User: The target is a bacterial SWIM-type domain-containing protein.

Target sequence: MDLPIVVSMNPMLYTDRSGQKWAVSGEHWVEVPDALTLDEVGKYMIVEQRETPAVSRDVRSWQVQGSKGNTYTVTDNGGTWTCTCPGFGWRRKCKHVEAQKNESR

Starting nanobody, numbered sequentially: QVQLQESGGGLVQAGGSLRLSCATSTHLSSDYIVAWFRQAPGKEREFVAVLWLGGGTTDYANSVKNRFTISRDNAKNTVYLQMNSLKPEDTAVYYCAAVNRRGLRVISRDDYNWGQGTQVTVSS

Modelled complex:
């Protein structure tokens, strides 16, 4: 399994009874070095975007083209905007989201 | 190869409670992690709750936190999911799954042994 793995919940660090340290996010567990701090957990786990609110019927999505012909998905879920592009990071901003917000007014 | 069987599903009114059981074919040692998942029609199977049998550590998806509780009985062959304050959005087939973490460095859904599922339907 290639590291880091993509997970849906913020990782936590646990030391088991044998002394082995783990990064844990729900069902996902990854052995980590004893010295690993939470600041470094991104070497082992990367949190995917906010969970999709499956109960919301107001979800709107758009397919947008990247500069190299890639297609990305911009989603507005009840005012929470996301994009699948590489530029949409943990700050939850990108040019595609901003452009779509302006067009959707 | 551990086998898992869910039970306790059914129809319940919104606001109600239900307890699911996951019976295992053998005693699960402290190296096991047991988790509940659910899958509504047309949706991906999603994580609900996890219990590490060795330390008693639990975690929950945000959508069920403070409403659902995963636990284990003293016999150690059954893991439960207590579901309180149920909502129509909780309607799904619920699956239990278990993995022996010993010897694994990375644990993901493909490593788990899965039960067959039990239907939970929450009416409004």
């Amino acid at each position: 399994m290639d590291l880091p793995i993509v997970v849906s919940m913020n990782p936590m660090l646990y030391t088991d009874r044998s002394g082995q340290k783990w990064a844990v996010s729900g069902e996902h567990w990854v052995e980590v070095p004893d010295a690993l701090t939470l600041d470094e957990v991104g070497k082992y786990m990367i949190v995917e975007q906010r969970e999709t609110p499956a109960v919301s019927r107001d979800v709107r999505s758009w397919q947008v083209q990247g500069s190299k012909g890639n297609t990305y998905t911009v989603t507005d879920n009840g005012g929470t905007w996301t994009c699948t592009c590489p530029g949409f990071g943990w700050r939850r901003k990108c040019k595609h989201v901003e452009a779509q917000k302006n067009e959707s007014r | 190869q551990v086998q898992l069987q869910e039970s306790g599903g059914g129809l319940v009114q919104a606001g109600g409670s239900l307890r699911l059981s996951c019976a295992t074919s053998t005693h699960l040692s402290s190296d096991y992690i047991v988790a509940w998942f659910r899958q509504a029609p047309g949706k991906e199977r999603e994580f609900v709750a996890v219990l590490w049998l060795g330390g008693g550590t639990t975690d929950y998806a945000n959508s069920v936190k403070n409403r659902f509780t995963i636990s284990r009985d003293n016999a150690k062959n059954t893991v439960y999911l207590q579901m309180n304050s149920l909502k129509p959005e909780d309607t799904a087939v619920y699956y239990c799954a278990a993995v022996n973490r010993r010897g694994l460095r990375v644990i993901s859904r493909d490593d788990y042994n899965w039960g067959q599922g039990t239907q939970v339907t929450v009416s409004s």

Every structure and binding outcome here comes from prediction rather than measurement.

Binder Ser108 in CDR3 grazes target Met1 and His28, while binder Tyr112 packs against target Glu27 and hydrogen-bonds to its backbone. Would one expect Ser108Ala+Tyr112Trp to bind less well than the starting design?

Expert: Yes, weaker binding is predicted, and no reliable pose emerges. Tryptophan lacks tyrosine's hydroxyl and may fit poorly beside Glu27, but either substitution could be responsible. The starting design remains the reference.

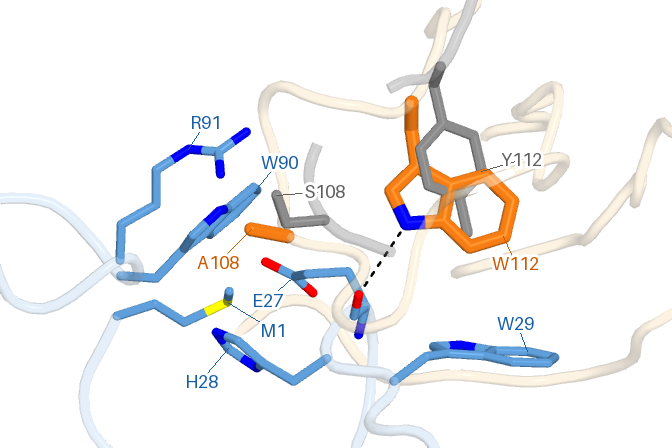
Ser108Ala+Tyr112Trp near target Glu27 and His28, with old side chains gray, new ones orange and target residues blue. Here and below, any dashes link polar atoms that lie close in one sampled model; the discussion ignores those that don't recur across predictions.

User: In CDR3, Arg101 forms a salt bridge with target Asp16, and Leu104 brushes target Trp22 and Glu31. Is Arg101Val+Leu104Phe harmful or helpful?

Expert: Helpful, by prediction, and it becomes the reference. Val101 packs against target Trp22 and Trp29, while Phe104 makes only light contact. Binder Arg102 takes over the Asp16 salt bridge and hydrogen-bonds to target Ser18, so the pair may add nonpolar packing without sacrificing charge pairing.

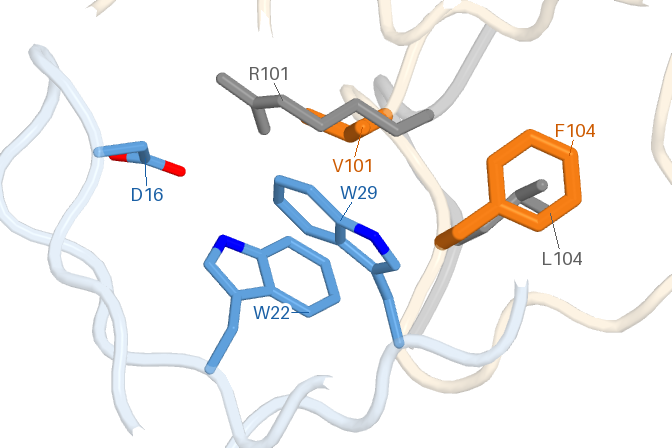
Arg101Val+Leu104Phe with target Asp16, Trp22 and Trp29.

User: Ile107 in CDR3 rests on target Trp22 and Trp29, pairing backbones with the latter, and Tyr112 holds target Glu27. Does Ile107Leu+Tyr112Arg make the binder less sticky?

Expert: Yes, far less sticky in the prediction, with no dependable pose. Both variants that replace Tyr112 lack one, which suggests the tyrosine matters, though neither isolates it.

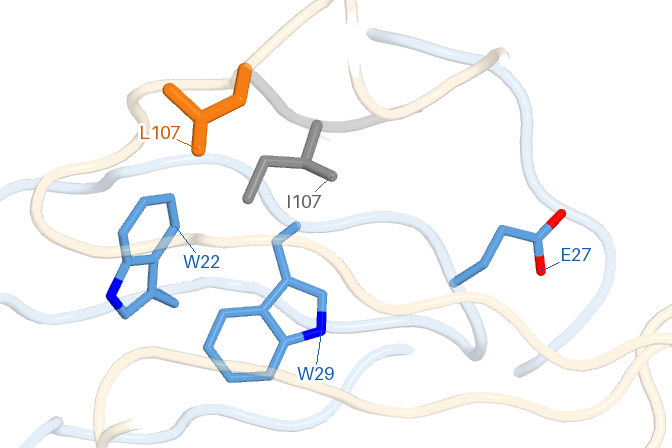
Ile107Leu laid onto the reference pose, with target Trp22, Glu27 and Trp29.

User: In CDR2, Trp52 packs on target Tyr14 and Trp29, and Thr57 skims Tyr14. How does Trp52Ile+Thr57Leu affect the favourability of binding?

Expert: Computed favourability goes up, making this the reference. Ile52 keeps both aromatic partners, Leu57 reaches target Met12, and binder Phe104 gains a backbone hydrogen bond to target Gln20, although binder Val50 loosens from target Gly26. Aliphatic side chains plausibly suit this hydrophobic patch, but the credit belongs to the pair.

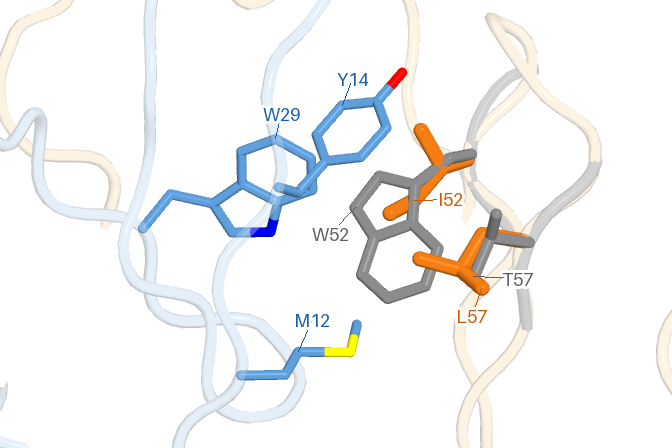
Trp52Ile+Thr57Leu with target Met12, Tyr14 and Trp29, the old binder laid onto the new pose.

User: Val50 in CDR2 now just grazes target Gly26, and Ile107 sits on the two target tryptophans. Would Val50Phe+Ile107Asp be an upgrade?

Expert: No, a large predicted downgrade. Phe50 packs on target Val24 and Gly26, but Asp107 has no stable contact, and binder Arg102 loses its salt bridge. A carboxylate probably suits the aromatic surface poorly, though the bulkier Phe50 could also contribute.

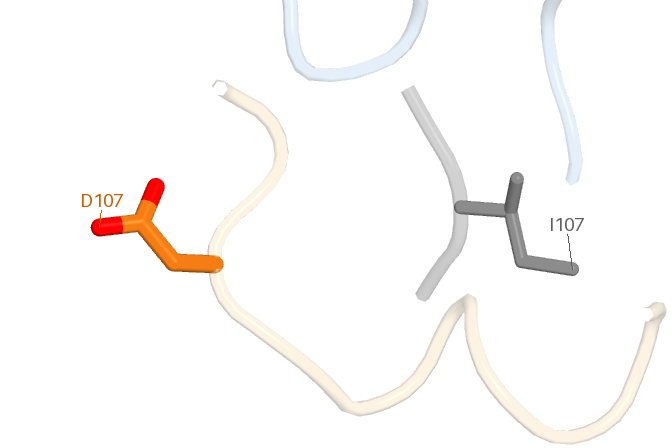
Ile107Asp, the old binder laid onto the new pose, with no target residue near enough to draw.

User: Phe104 hydrogen-bonds through its backbone to target Gln20, and Ile107 covers target Trp22 and Trp29. What does Phe104Leu+Ile107Ser do to affinity?

Expert: It sharply reduces predicted affinity. Ser107 keeps its Trp29 contacts and hydrogen-bonds to the backbones of target Glu27 and Trp29, but leaves Trp22, while Leu104 lacks the Gln20 bond. The new polar contacts apparently cannot offset those losses.

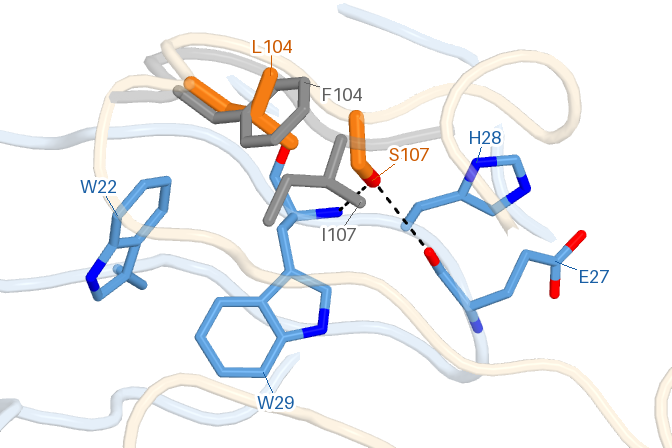
Phe104Leu+Ile107Ser with target Trp22, Glu27, His28 and Trp29.

User: Ile33 in CDR1 packs against target Trp29. Is the Ile33Pro variant predicted to bind less well than the reference?

Expert: Yes, weaker binding is predicted. Proline still touches Trp29, but the pose shifts, and CDR3 loses its hydrogen bonds to target Gln20 and a salt bridge to target Glu31. Proline's constrained backbone may change how the loops sit.

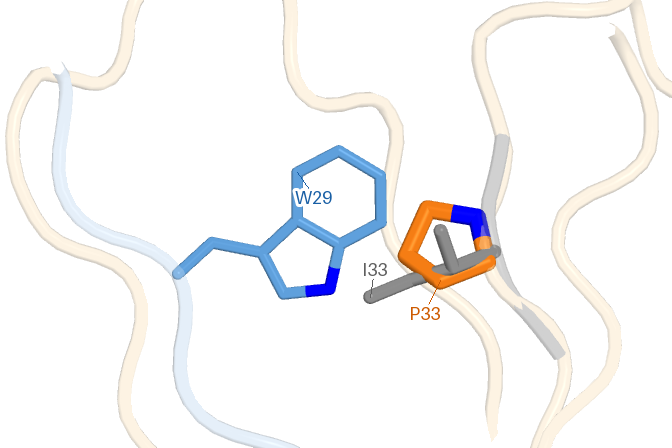
Ile33Pro with target Trp29, the old binder laid onto the new pose.

User: Ile107Gly removes the side chain lying on target Trp22 and Trp29. Is that harmful or helpful?

Expert: Neither, according to the prediction, so the reference stands. Gly107 keeps the backbone pairing with Trp29, and the pose shifts: binder Arg102 loses hydrogen bonds, while CDR2 gains contacts with target Tyr14, Val24 and Gly26. Those gains may compensate, so a large side chain at 107 appears dispensable.

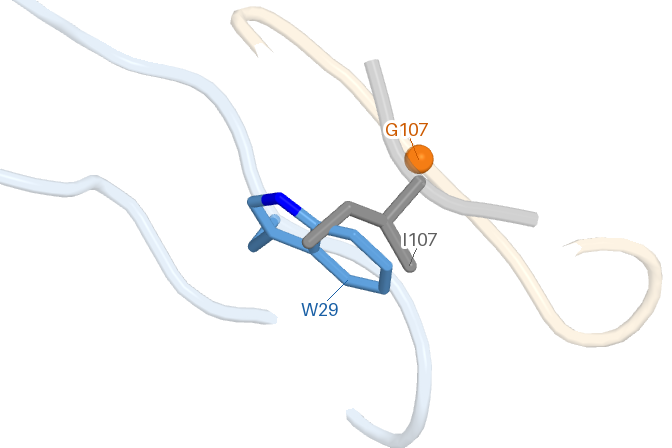
Ile107Gly with target Trp29, the old binder laid onto the new pose.

User: Phe104 has that backbone bond to target Gln20. Does Phe104Leu alone make the binder less sticky?

Expert: Yes, it is modelled as less sticky. Leu104 keeps the bond, so the contacts do not explain the loss. The result does suggest that phenylalanine contributed to the earlier Arg101Val+Leu104Phe gain.

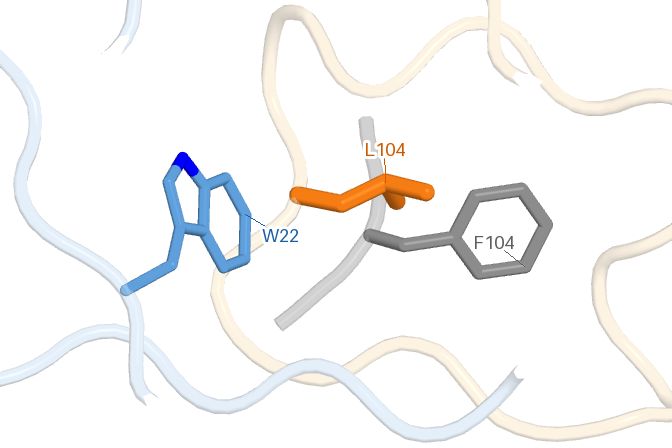
Phe104Leu beside target Trp22.

User: Returning to Ile33 and its packing on target Trp29, how does Ile33Tyr affect the favourability of binding?

Expert: It drops steeply in the prediction. Tyr33 packs on target Glu27 and Trp29 and hydrogen-bonds to the backbone of target Gly26. However, binder Phe47 loses Glu27, and both CDR3 bonds to target Gln20 disappear. The larger ring probably makes its contacts at the expense of the surrounding fit.

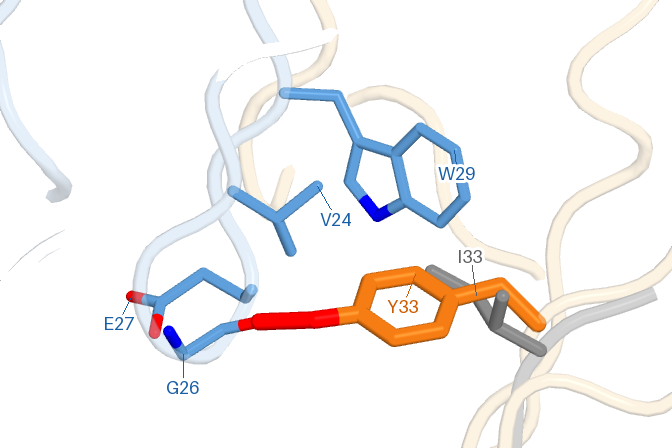
Ile33Tyr with target Val24, Gly26, Glu27 and Trp29.

User: Arg102 engages target Asp16, Ser18 and Gln20. Arg105, also in CDR3, has packing, backbone pairing and a salt bridge with target Glu31. Would Arg102Gly+Arg105Val be an upgrade?

Expert: No, it is a major computed downgrade, without a trustworthy pose. Removing two positive partners of acidic target residues is the likely cause, though their shares cannot be separated.

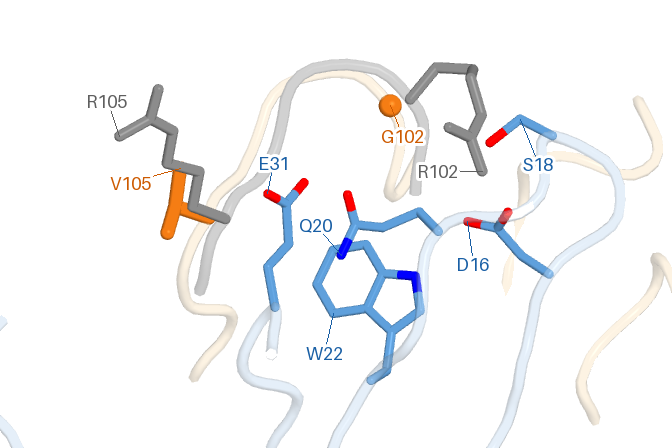
Arg102Gly+Arg105Val with target Asp16, Ser18, Gln20 and Glu31.

User: Ser108 has no lasting target contact in the reference. What does Ser108Val do to affinity?

Expert: It raises predicted affinity, and this variant becomes the reference. Val108 packs against target His28 and Trp90, probably filling space that serine left unused. Valine's beta branching may also suit this extended stretch of CDR3.

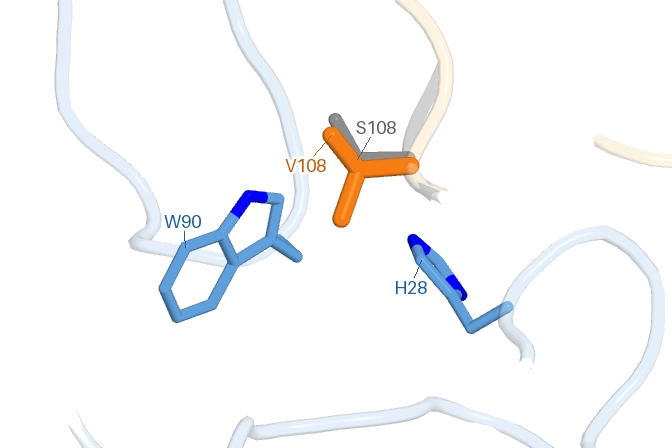
Ser108Val with target His28 and Trp90.

User: Ile33 touches target Trp29, and the Phe104 backbone binds target Gln20. Would one expect Ile33Phe+Phe104Arg to bind less well?

Expert: Yes, much weaker binding is predicted. Phe33 still meets Trp29, but Arg104 lacks the Gln20 bond, the pose moves, and binder Arg102 releases target Asp16 and Ser18. This echoes the trouble with an aromatic ring at 33, although losing Phe104 may matter too.

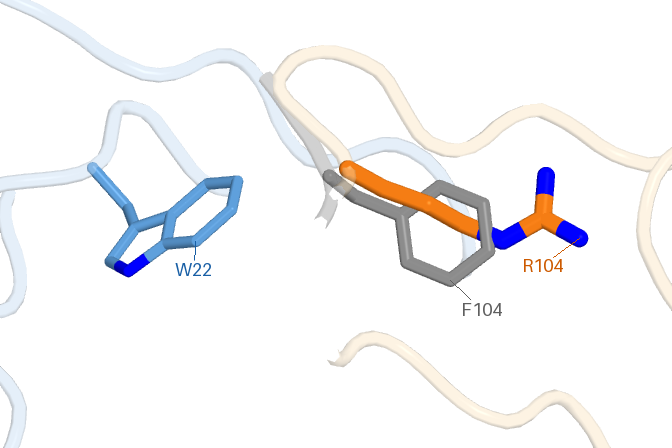
Phe104Arg beside target Trp22.

User: Is Ile107Met harmful or helpful, given isoleucine's packing on target Trp22 and Trp29 and its backbone pairing with Trp29?

Expert: Harmful, the prediction indicates. Methionine preserves all those contacts, so they offer no explanation. With glycine tolerated and methionine disfavoured, hydrophobic bulk alone seems a poor guide here.

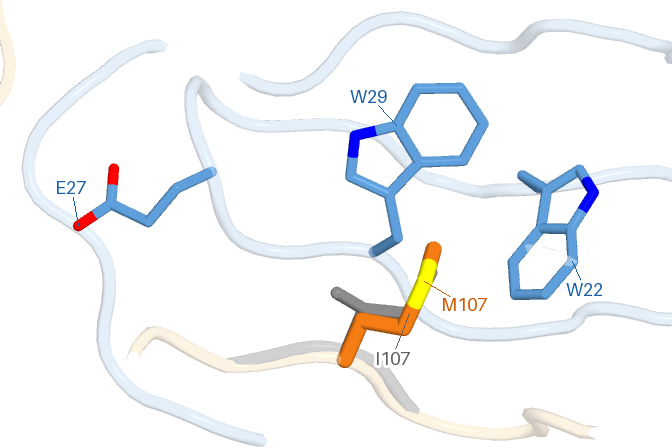
Ile107Met with target Trp22, Glu27 and Trp29.

User: Ser30 in CDR1 hydrogen-bonds to target Arg17, and Arg109 in CDR3 forms a salt bridge with target Glu27. Does Ser30Lys+Arg109Asn make the binder less sticky?

Expert: Yes, less sticky as modelled. Lys30 touches Arg17 without the hydrogen bond, and Asn109 only brushes the target loop around Trp90. Losing the Glu27 bridge and placing like charges together could both hurt, despite a new bridge from binder Asp31 to Arg17.

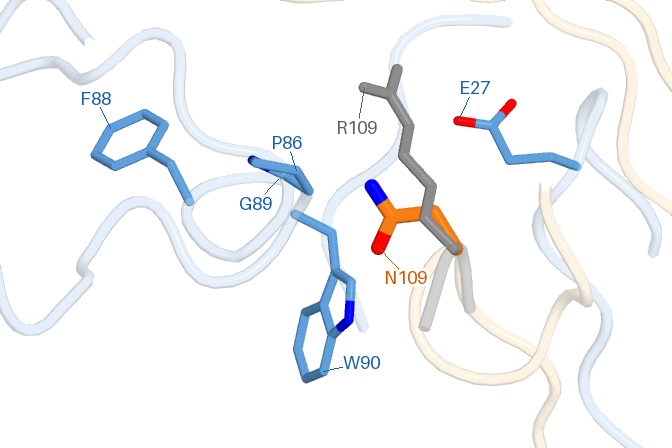
Arg109Asn with target Glu27, Pro86, Gly89 and Trp90.

User: Gly54 in CDR2 lightly touches target Tyr14 and Arg17, while Arg102 binds target Asp16, Ser18 and Gln20. How does Gly54Thr+Arg102Lys affect the favourability of binding?

Expert: Predicted favourability goes down. Thr54 packs on Arg17, but Lys102 finds no steady partner, and binder Val101 and Phe104 lose contacts. Lysine probably cannot reproduce arginine's spread of hydrogen bonds, though Thr54 may share the blame.

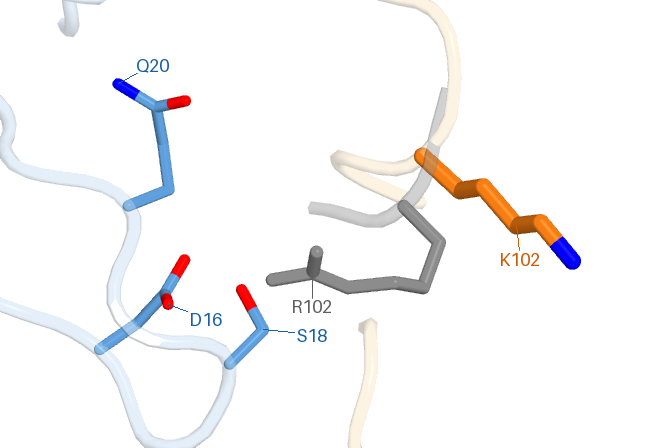
Arg102Lys with target Asp16, Ser18 and Gln20.

User: Arg105 and Arg109 form salt bridges with target Glu31 and Glu27, respectively. Would Arg105Tyr+Arg109Lys be an upgrade?

Expert: No, the prediction is a large downgrade. Tyr105 retains packing and backbone pairing with Glu31, and Lys109 hardly reaches Glu27. Both salt bridges vanish, which likely accounts for the loss.

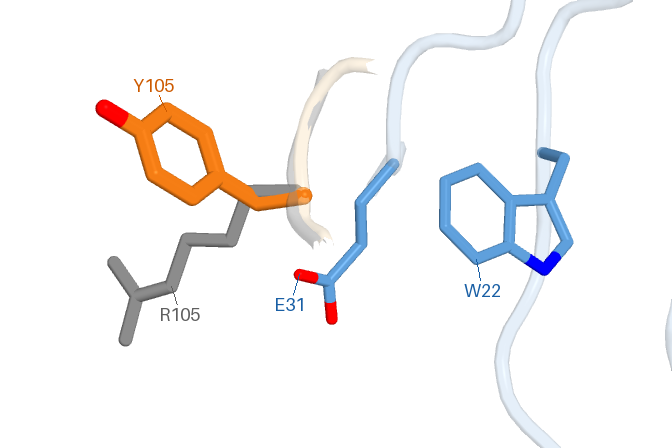
Arg105Tyr with target Trp22 and Glu31.

User: Ile52 packs against target Tyr14 and Trp29. What does Ile52Leu do to affinity?

Expert: It raises computed affinity and becomes the reference. Leu52 keeps both partners, while binder Leu57 gains target Val24 and Trp29, and binder Asp59 gains target Met12. Moving the side chain's branch point outward may let neighbouring CDR2 residues settle closer.

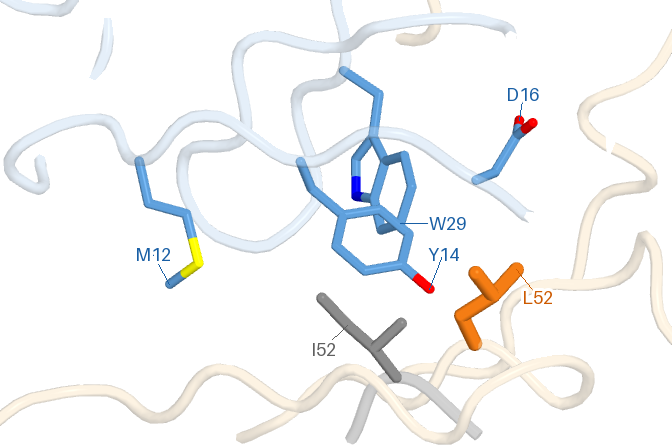
Ile52Leu with target Met12, Tyr14, Asp16 and Trp29.

User: Which design is best overall, and what does this target want?

Expert: The best is that last variant, carrying Trp52Leu+Thr57Leu+Arg101Val+Leu104Phe+Ser108Val relative to the start. It has a confidently modelled interface and far better predicted binding.

Final sequence: QVQLQESGGGLVQAGGSLRLSCATSTHLSSDYIVAWFRQAPGKEREFVAVLLLGGGLTDYANSVKNRFTISRDNAKNTVYLQMNSLKPEDTAVYYCAAVNVRGFRVIVRDDYNWGQGTQVTVSS

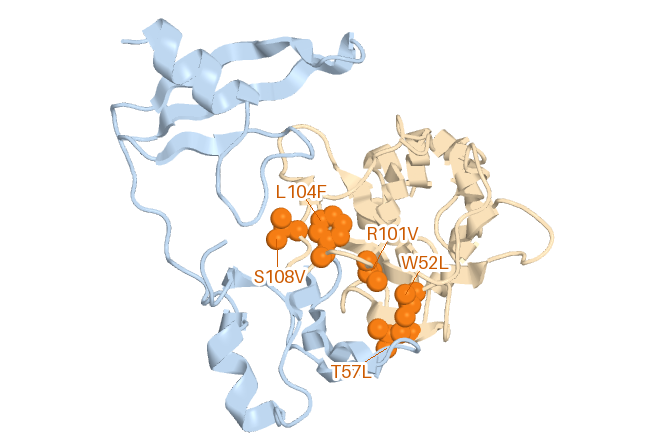
The final complex, with the target pale blue, the binder pale orange and side chains differing from the start as orange spheres.

The predictions favor aliphatic side chains against the target's aromatic strand residues Tyr14, Trp22 and Trp29: binder Ile33, Leu52, Leu57, Val101 and Ile107, although glycine is tolerated at 107. They also favor Val108 against target His28 and Trp90, and phenylalanine over leucine at 104.

Around that core, they favor keeping CDR3's backbone pairing with target Trp29 and Glu31, Tyr112 against target Glu27, and arginines at 102, 105 and 109 facing target Asp16, Glu31 and Glu27. The evidence for that tyrosine and those arginines comes from paired substitutions.

They disfavor proline or aromatic rings at 33 and methionine at 107. Less certainly, they argue against polar side chains at 107 and lysine as a stand-in for arginine at 102 or 109.